# Mutations at the interface of a nanobody with toxin HicA

The starting design is a 117-residue nanobody (VHH) that sits against the toxin HicA mainly through CDR1, CDR2 and part of its framework. All structures and binding effects described here are computed predictions, not measurements.

Target sequence: MPKLRPEKPTEVIRKLRQLGFEGPFGGGRHPVMRRPQTGKKISVPMHKGQDLPIGTLRAILRAVGISIEEWAKL

Starting design: EVQLVESGGGLVQPGRSLTLSCAASGFPFFIADTGWYRQAPGKQRELVAAIFLQNTNYADSVKGRFTISRDNAKNSIYLQMNSLRPEDTALYYCAATLAPPKAKTYWGQGTQVTVSS

Co-folded model of the target and the binder:
Amino acid sequence: MPKLRPEKPTEVIRKLRQLGFEGPFGGGRHPVMRRPQTGKKISVPMHKGQDLPIGTLRAILRAVGISIEEWAKL
Amino acid sequence: EVQLVESGGGLVQPGRSLTLSCAASGFPFFIADTGWYRQAPGKQRELVAAIFLQNTNYADSVKGRFTISRDNAKNSIYLQMNSLRPEDTALYYCAATLAPPKAKTYWGQGTQVTVSS
Repeated sequence: MPKLRPEKPTEVIRKLRQLGFEGPFGGGRHPVMRRPQTGKKISVPMHKGQDLPIGTLRAILRAVGISIEEWAKL
Repeated sequence: EVQLVESGGGLVQPGRSLTLSCAASGFPFFIADTGWYRQAPGKQRELVAAIFLQNTNYADSVKGRFTISRDNAKNSIYLQMNSLRPEDTALYYCAATLAPPKAKTYWGQGTQVTVSS
């Protein structure tokens, strides 16, 4: 059973793009990725040189509506 | 090579149930917008039910009677059709739309559902 762990922002962006999200758009600390088919927006908080913590990833997965098991297959 | 194969259609009496299946090869279904469409003679193809991840959407005419589901292990989607009516008679198609960089919709060949008393 896969468990969430911190991930690099580039890897999170890559996975979101596989799910049809475009971006990130906007600069600074609140970049947003948007799914054109639905208009869904996901905030991907990024700090230079830092992985996204587990809590942030859990919030992203919840917002996307994807299971940890599915996320791990991306 | 992407392929979608439908099965489960047939002739049934009104009020009965059928389950349609669609198996995909060449890509994992769960990353795509997938669903069932139907086309009756002389009519345009219409969406019946769609699924993406944990989200589902249904045509008003089938809400409460039809249920779409996905089985990732079998790389398949299903349409459980309950309380069938003559107006559900149509050729039912499985479809999948992949996200950019190049959006493309793949279609199965269709499976006939006929509801007749």

Numbering is sequential along each chain. In CDR1, Phe30 rests against target Glu70, Lys73 and Leu74, and Asp33 forms a salt bridge with target Arg35. In CDR2, Phe52 lies against target Leu19 and Arg35, Leu53 against target Leu19, Gly65 and Ile66, and Gln54 against target Gly65. Framework residues Arg70 and Asn72 meet target Glu70 through a salt bridge and a hydrogen bond, respectively. Each step mutates the parent sequence, the best design so far, and is compared with it.

## CDR2 near the target's Gly65 loop

With arginine in place of Gln54, the binder is predicted to bind HicA more tightly. The glutamine lies against target Gly65, whereas the longer, positively charged arginine forms a salt bridge with Glu70 on a target helix. This pairing probably outweighs the accompanying loss of contact between binder Leu53 and target Leu19. Arg54 joins the parent sequence.

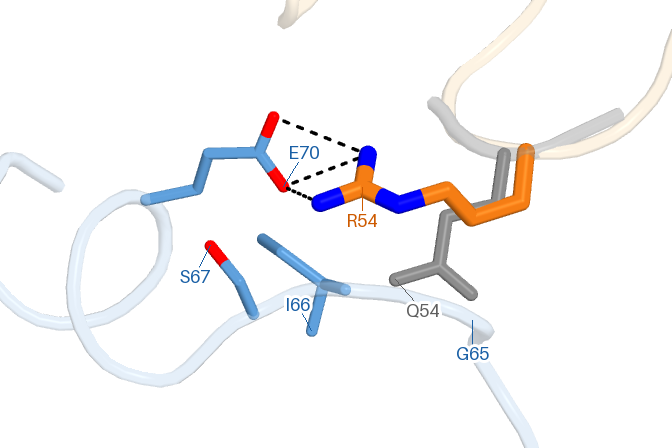
Arginine (orange) in place of Gln54 (gray), with target Gly65, Ile66, Ser67 and Glu70 in blue. In every panel, a dashed line is a polar contact in that particular model; the text follows the consensus of the predictions, so the two can differ.

## CDR3 and CDR1

For this binder, serine in place of Ala99 is computed to be about neutral for binding. The CDR3 alanine only grazes target Arg17, Gln18 and Gly20. The serine makes a hydrogen bond to target Gln37, perhaps worth little more than the bonds to water it would replace. Ala99 stays.

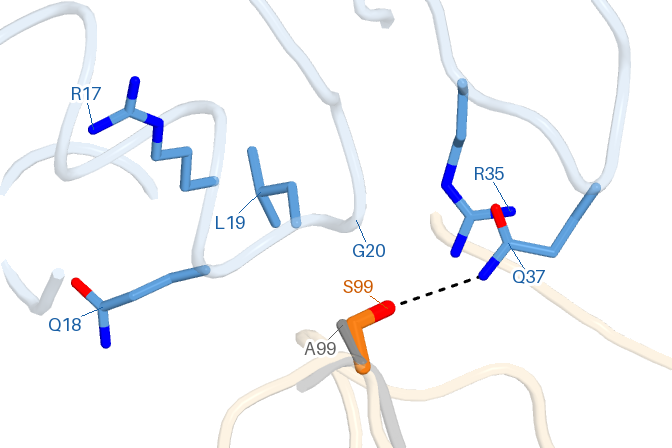
Serine in place of Ala99, with target Arg17 to Gly20, Arg35 and Gln37.

Modeling suggests that, with serine in place of Thr34, the binder gains a great deal of affinity. Neither CDR1 residue makes a lasting contact with HicA, but binder Phe30 now also reaches target Ile66. Removing a methyl group may let the loop settle differently, although the contacts do not establish this. Ser34 is carried forward with Arg54.

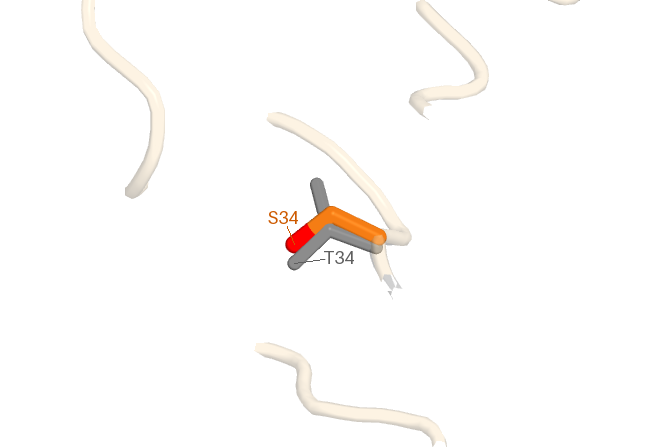
Serine in place of Thr34, with no target residue near enough to draw.

Tried on this new parent sequence, serine in place of Ala99 leaves predicted binding much as it is. The serine now only brushes target Arg17 to Gly20 and Gln37, with no hydrogen bond, adding little to the alanine's light touch. Ala99 is retained.

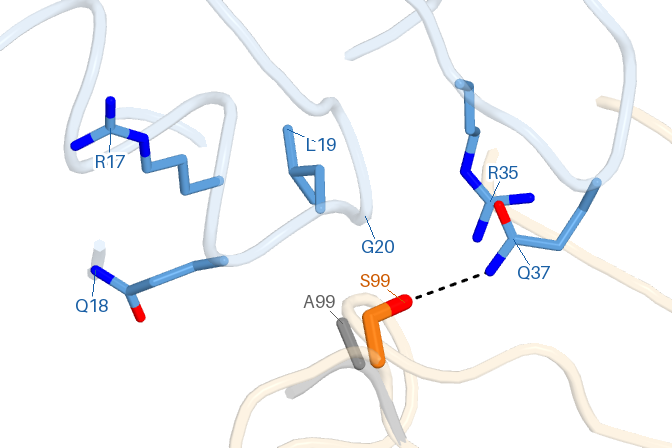
Serine in place of Ala99, shown beside target Arg17 to Gly20, Arg35 and Gln37.

With leucine in place of Ile31, the binder is expected to bind far less tightly. In the parent sequence this CDR1 isoleucine rests on target Leu19. Leucine merely skims target Gln18, Leu19 and Leu74, and binder Phe30 loses target Ile66, though Arg54 gains contact with target Gly65. The side chains are isomers, so the position of the branch probably matters. Ile31 stays.

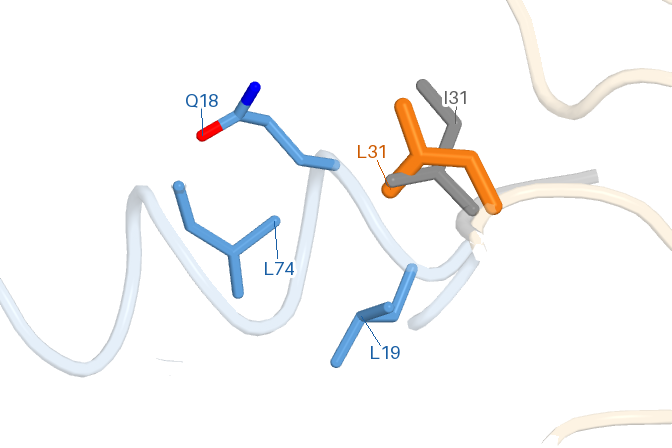
Leucine in place of Ile31, with target Gln18, Leu19 and Leu74.

## CDR2 along target Val64 to Glu70

Restoring glutamine in place of Arg54 hinders binding in the model. The glutamine lies against target Gly65, and their backbones share a hydrogen bond, but the salt bridge to target Glu70 is gone. As in the first step, the charge pair appears to be worth more, and Arg54 is kept.

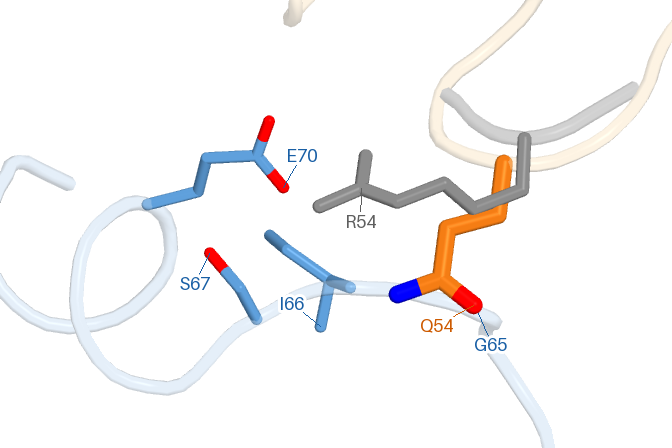
Glutamine in place of Arg54, with target Gly65, Ile66, Ser67 and Glu70.

Modeling indicates that, with isoleucine in place of Leu53, the binder loses much of its affinity. Leucine in the parent sequence spans target Val64, Gly65 and Ile66, while isoleucine misses Val64. Branching closer to the backbone seems to fit this stretch poorly, and the mutation is dropped.

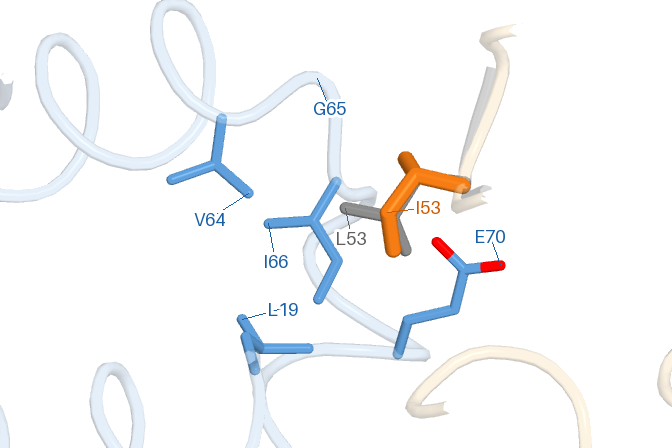
Isoleucine in place of Leu53, with target Leu19, Val64, Gly65, Ile66 and Glu70.

## Around target Leu19 and Arg35

Proline in place of Ile31 greatly weakens predicted binding. The isoleucine sits against target Leu19, but the proline variant cannot be placed reliably, so its contacts offer no explanation. Proline restricts the backbone and lacks an amide hydrogen, which could distort CDR1. The parent sequence stands.

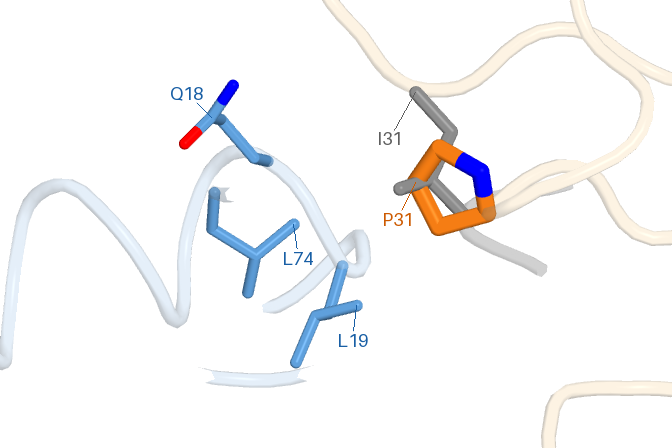
Proline in place of Ile31, with target Gln18, Leu19 and Leu74.

With glutamate in place of Phe52, the binder is predicted to hold HicA much more weakly. The aromatic ring covers target Leu19 and Arg35, whereas glutamate only grazes target Thr38 and forms no salt bridge with Arg35. Binder Phe30 and Leu53 trade target Ile66 for Leu19 and Arg35, respectively, and Arg54 trades its salt bridge for contact with target Gly65. The ring, which is kept, seems to help position its neighbors.

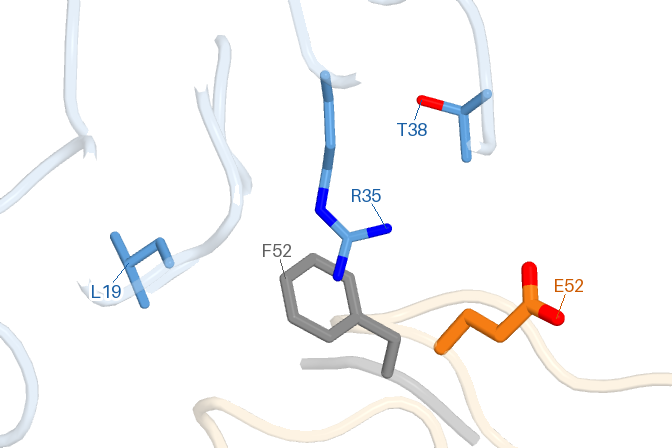
Glutamate in place of Phe52, with target Leu19, Arg35 and Thr38.

For this binder, tryptophan in place of Asp33 is computed to hinder binding severely. The salt bridge with target Arg35 disappears, and the bulky, uncharged indole finds no stable partner. A new contact between binder Arg54 and target Gly65 apparently cannot compensate, and Asp33 remains.

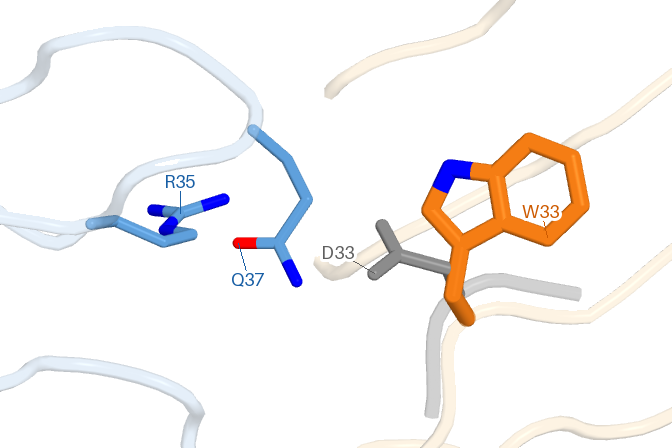
Tryptophan in place of Asp33, with target Arg35 and Gln37.

## The hydrophobic residues of CDR2

Modeling points to a large loss of affinity with valine in place of Leu53. Like isoleucine, the shorter valine keeps target Gly65 and Ile66 but misses Val64, again suggesting that reach and branching matter. Binder Phe30 also loses target Lys73, while Arg54 gains a hydrogen bond to the backbone of target Gly65. Leu53 is retained.

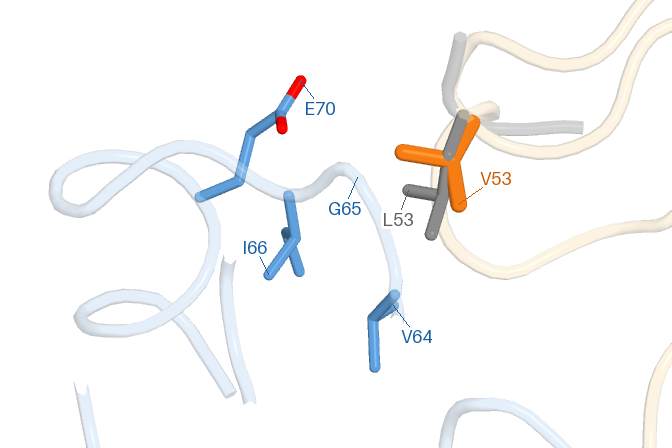
Valine in place of Leu53, with target Val64, Gly65, Ile66 and Edge-helix residue Glu70.

Tyrosine in place of Leu53 sharply weakens computed binding. The variant's placement is too uncertain to compare with leucine's fit along target Val64 to Ile66. The phenol ring may be too bulky for this site, and the mutation is not kept.

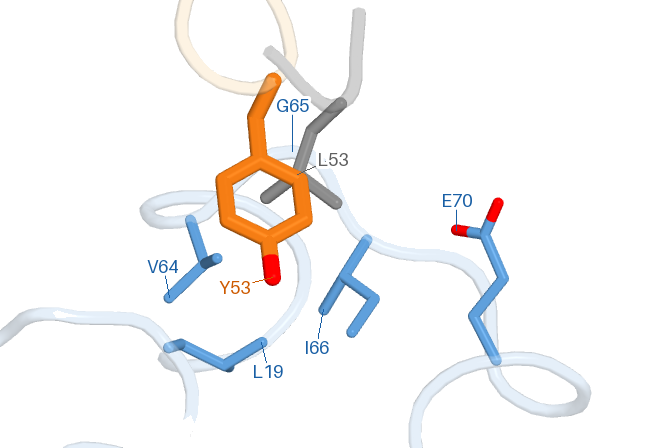
Tyrosine in place of Leu53, with target Leu19, Val64, Gly65, Ile66 and Glu70.

With histidine in place of Phe52, the binder is expected to bind less tightly. Histidine still lies against target Arg35 and forms hydrogen bonds to it and to the backbone of target Leu19, while binder Arg54 picks up target Gly65. These gains seemingly fail to replace phenylalanine's hydrophobic contact with Leu19, though the ring may explain why the loss is smaller than with glutamate. Phe52 stays.

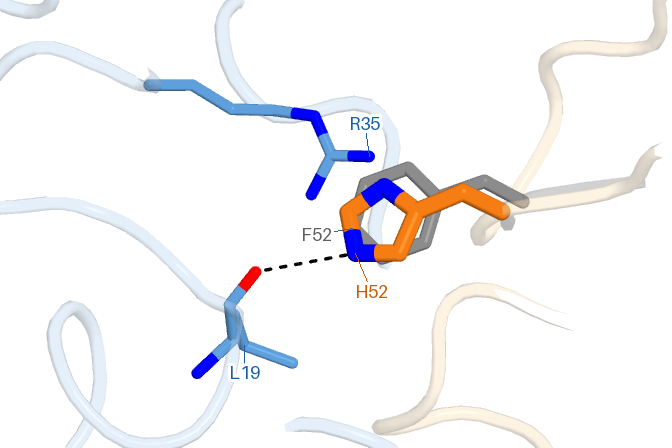
Histidine in place of Phe52, with target Leu19 and Arg35.

## Contacts across the three CDR loops

Glycine in place of Ala99 hinders binding in the model. Of alanine's faint contacts with target Arg17, Gln18 and Gly20, only that with Gly20 survives. So small a change hardly explains the result, and added flexibility in CDR3 may contribute. The parent sequence is unchanged.

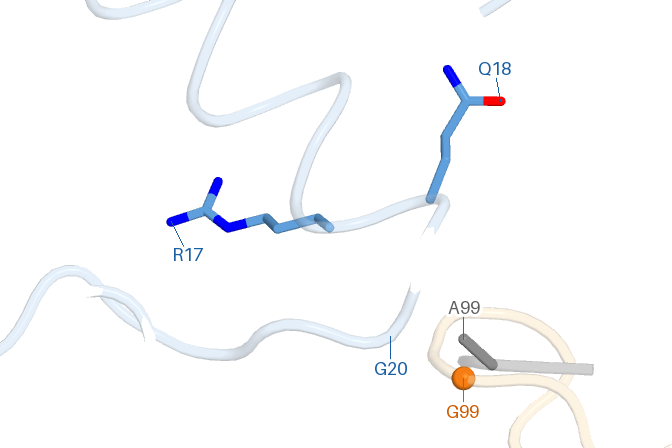
Glycine in place of Ala99, with target Arg17, Gln18 and Gly20.

Modeling suggests that, with isoleucine in place of Asp33, affinity falls steeply. Isoleucine leans on target Arg35 and Gln37, and binder Arg54 adds contact with target Gly65, but the salt bridge to Arg35 is lost. Together with the tryptophan step, this implies that nonpolar bulk cannot replace the negative charge. Asp33 is kept.

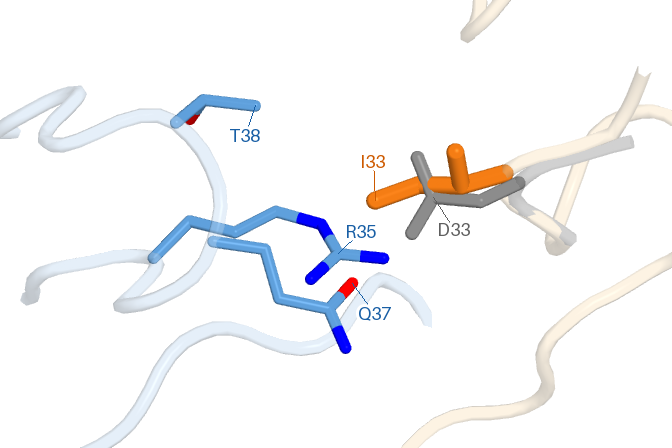
Isoleucine in place of Asp33, with target Arg35, Gln37 and Thr38.

Histidine in place of Phe30 greatly weakens predicted binding. Phenylalanine spreads across target Ile66, Glu70, Lys73 and Leu74, whereas no dependable arrangement emerges for the variant. A smaller, more polar ring presumably suits these aliphatic surfaces less well, and Phe30 remains.

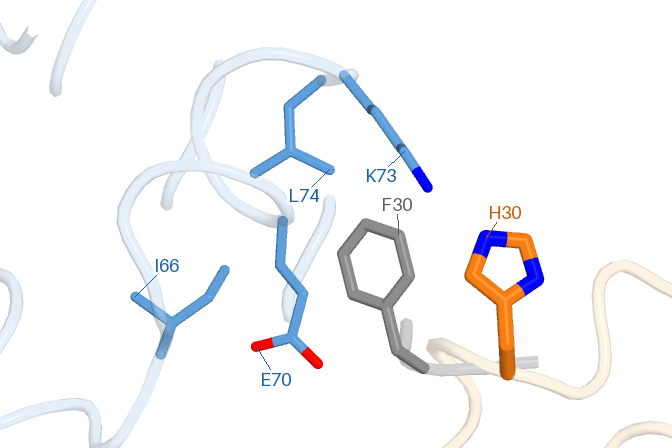
Histidine in place of Phe30, with target Ile66, Glu70, Lys73 and Leu74.

With arginine in place of Ala99, the binder is predicted to bind far more weakly. Where alanine makes only glancing contact, arginine presses against target Gly20 and Gln37 and brings its positive charge close to target Arg35. Repulsion is a likely cause, and Ala99 stays.

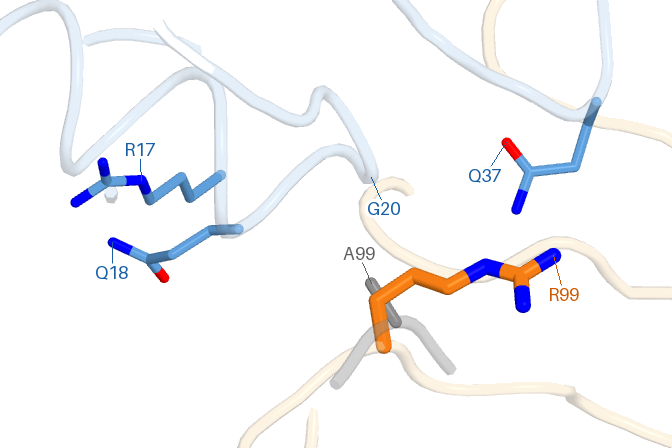
Arginine in place of Ala99, with target Arg17, Gln18, Gly20 and Gln37.

For this binder, glycine in place of Arg54 is computed to hinder binding strongly. Glycine gives up the salt bridge with target Glu70 and scarcely reaches target Gly65. It also lacks glutamine's closer contact and may loosen the loop, which could explain its larger penalty. Arg54 is retained.

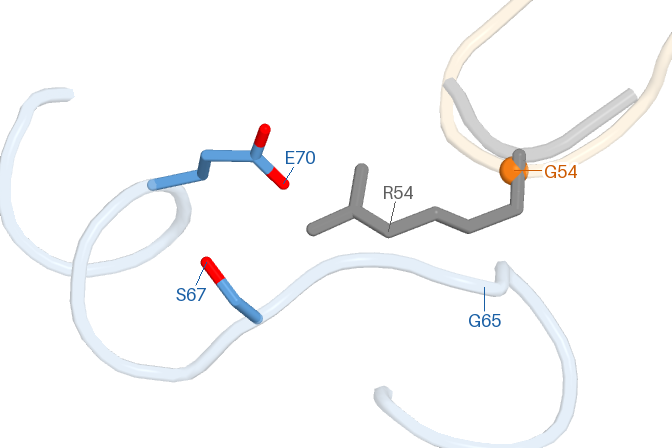
Glycine in place of Arg54, with target Gly65, Ser67 and Glu70.

## The interface as a whole

The best design carries serine in place of Thr34 and arginine in place of Gln54. It is predicted to bind far better than the starting design, and its interface is modeled with confidence.

Final design: EVQLVESGGGLVQPGRSLTLSCAASGFPFFIADSGWYRQAPGKQRELVAAIFLRNTNYADSVKGRFTISRDNAKNSIYLQMNSLRPEDTALYYCAATLAPPKAKTYWGQGTQVTVSS

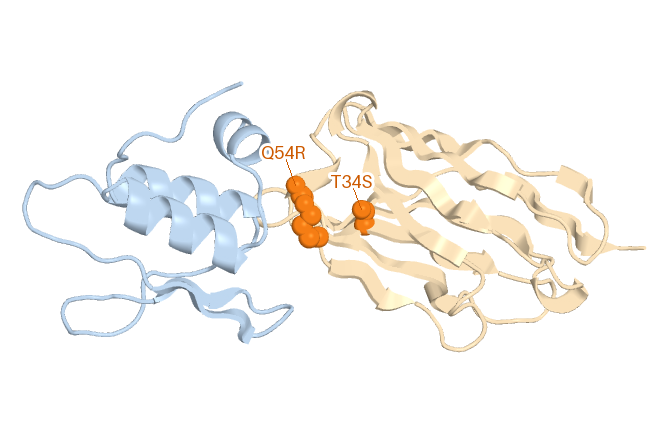
The final complex, with HicA in pale blue, the binder in pale orange and the side chains of Ser34 and Arg54 as orange spheres.

Against HicA, the predictions favor closely fitted hydrophobic side chains supported by complementary charges. Binder Phe30 covers target Ile66, Glu70, Lys73 and Leu74, binder Ile31 and Phe52 share target Leu19, and binder Leu53 follows target Val64 to Ile66. Aspartate at binder position 33 pairs with target Arg35, while arginine at 54 joins framework Arg70 and Asn72 around target Glu70. Serine is preferred to threonine at 34, apparently for an indirect reason, and position 99 suits a small side chain, alanine or serine.

The predictions disfavor altered branching at 31 or 53, proline at 31, tyrosine at 53, and polar replacements for the phenylalanines at 30 and 52. They also argue against giving up the salt bridge at 33 or 54, placing glycine at 54 or 99, and bringing a positive charge close to target Arg35.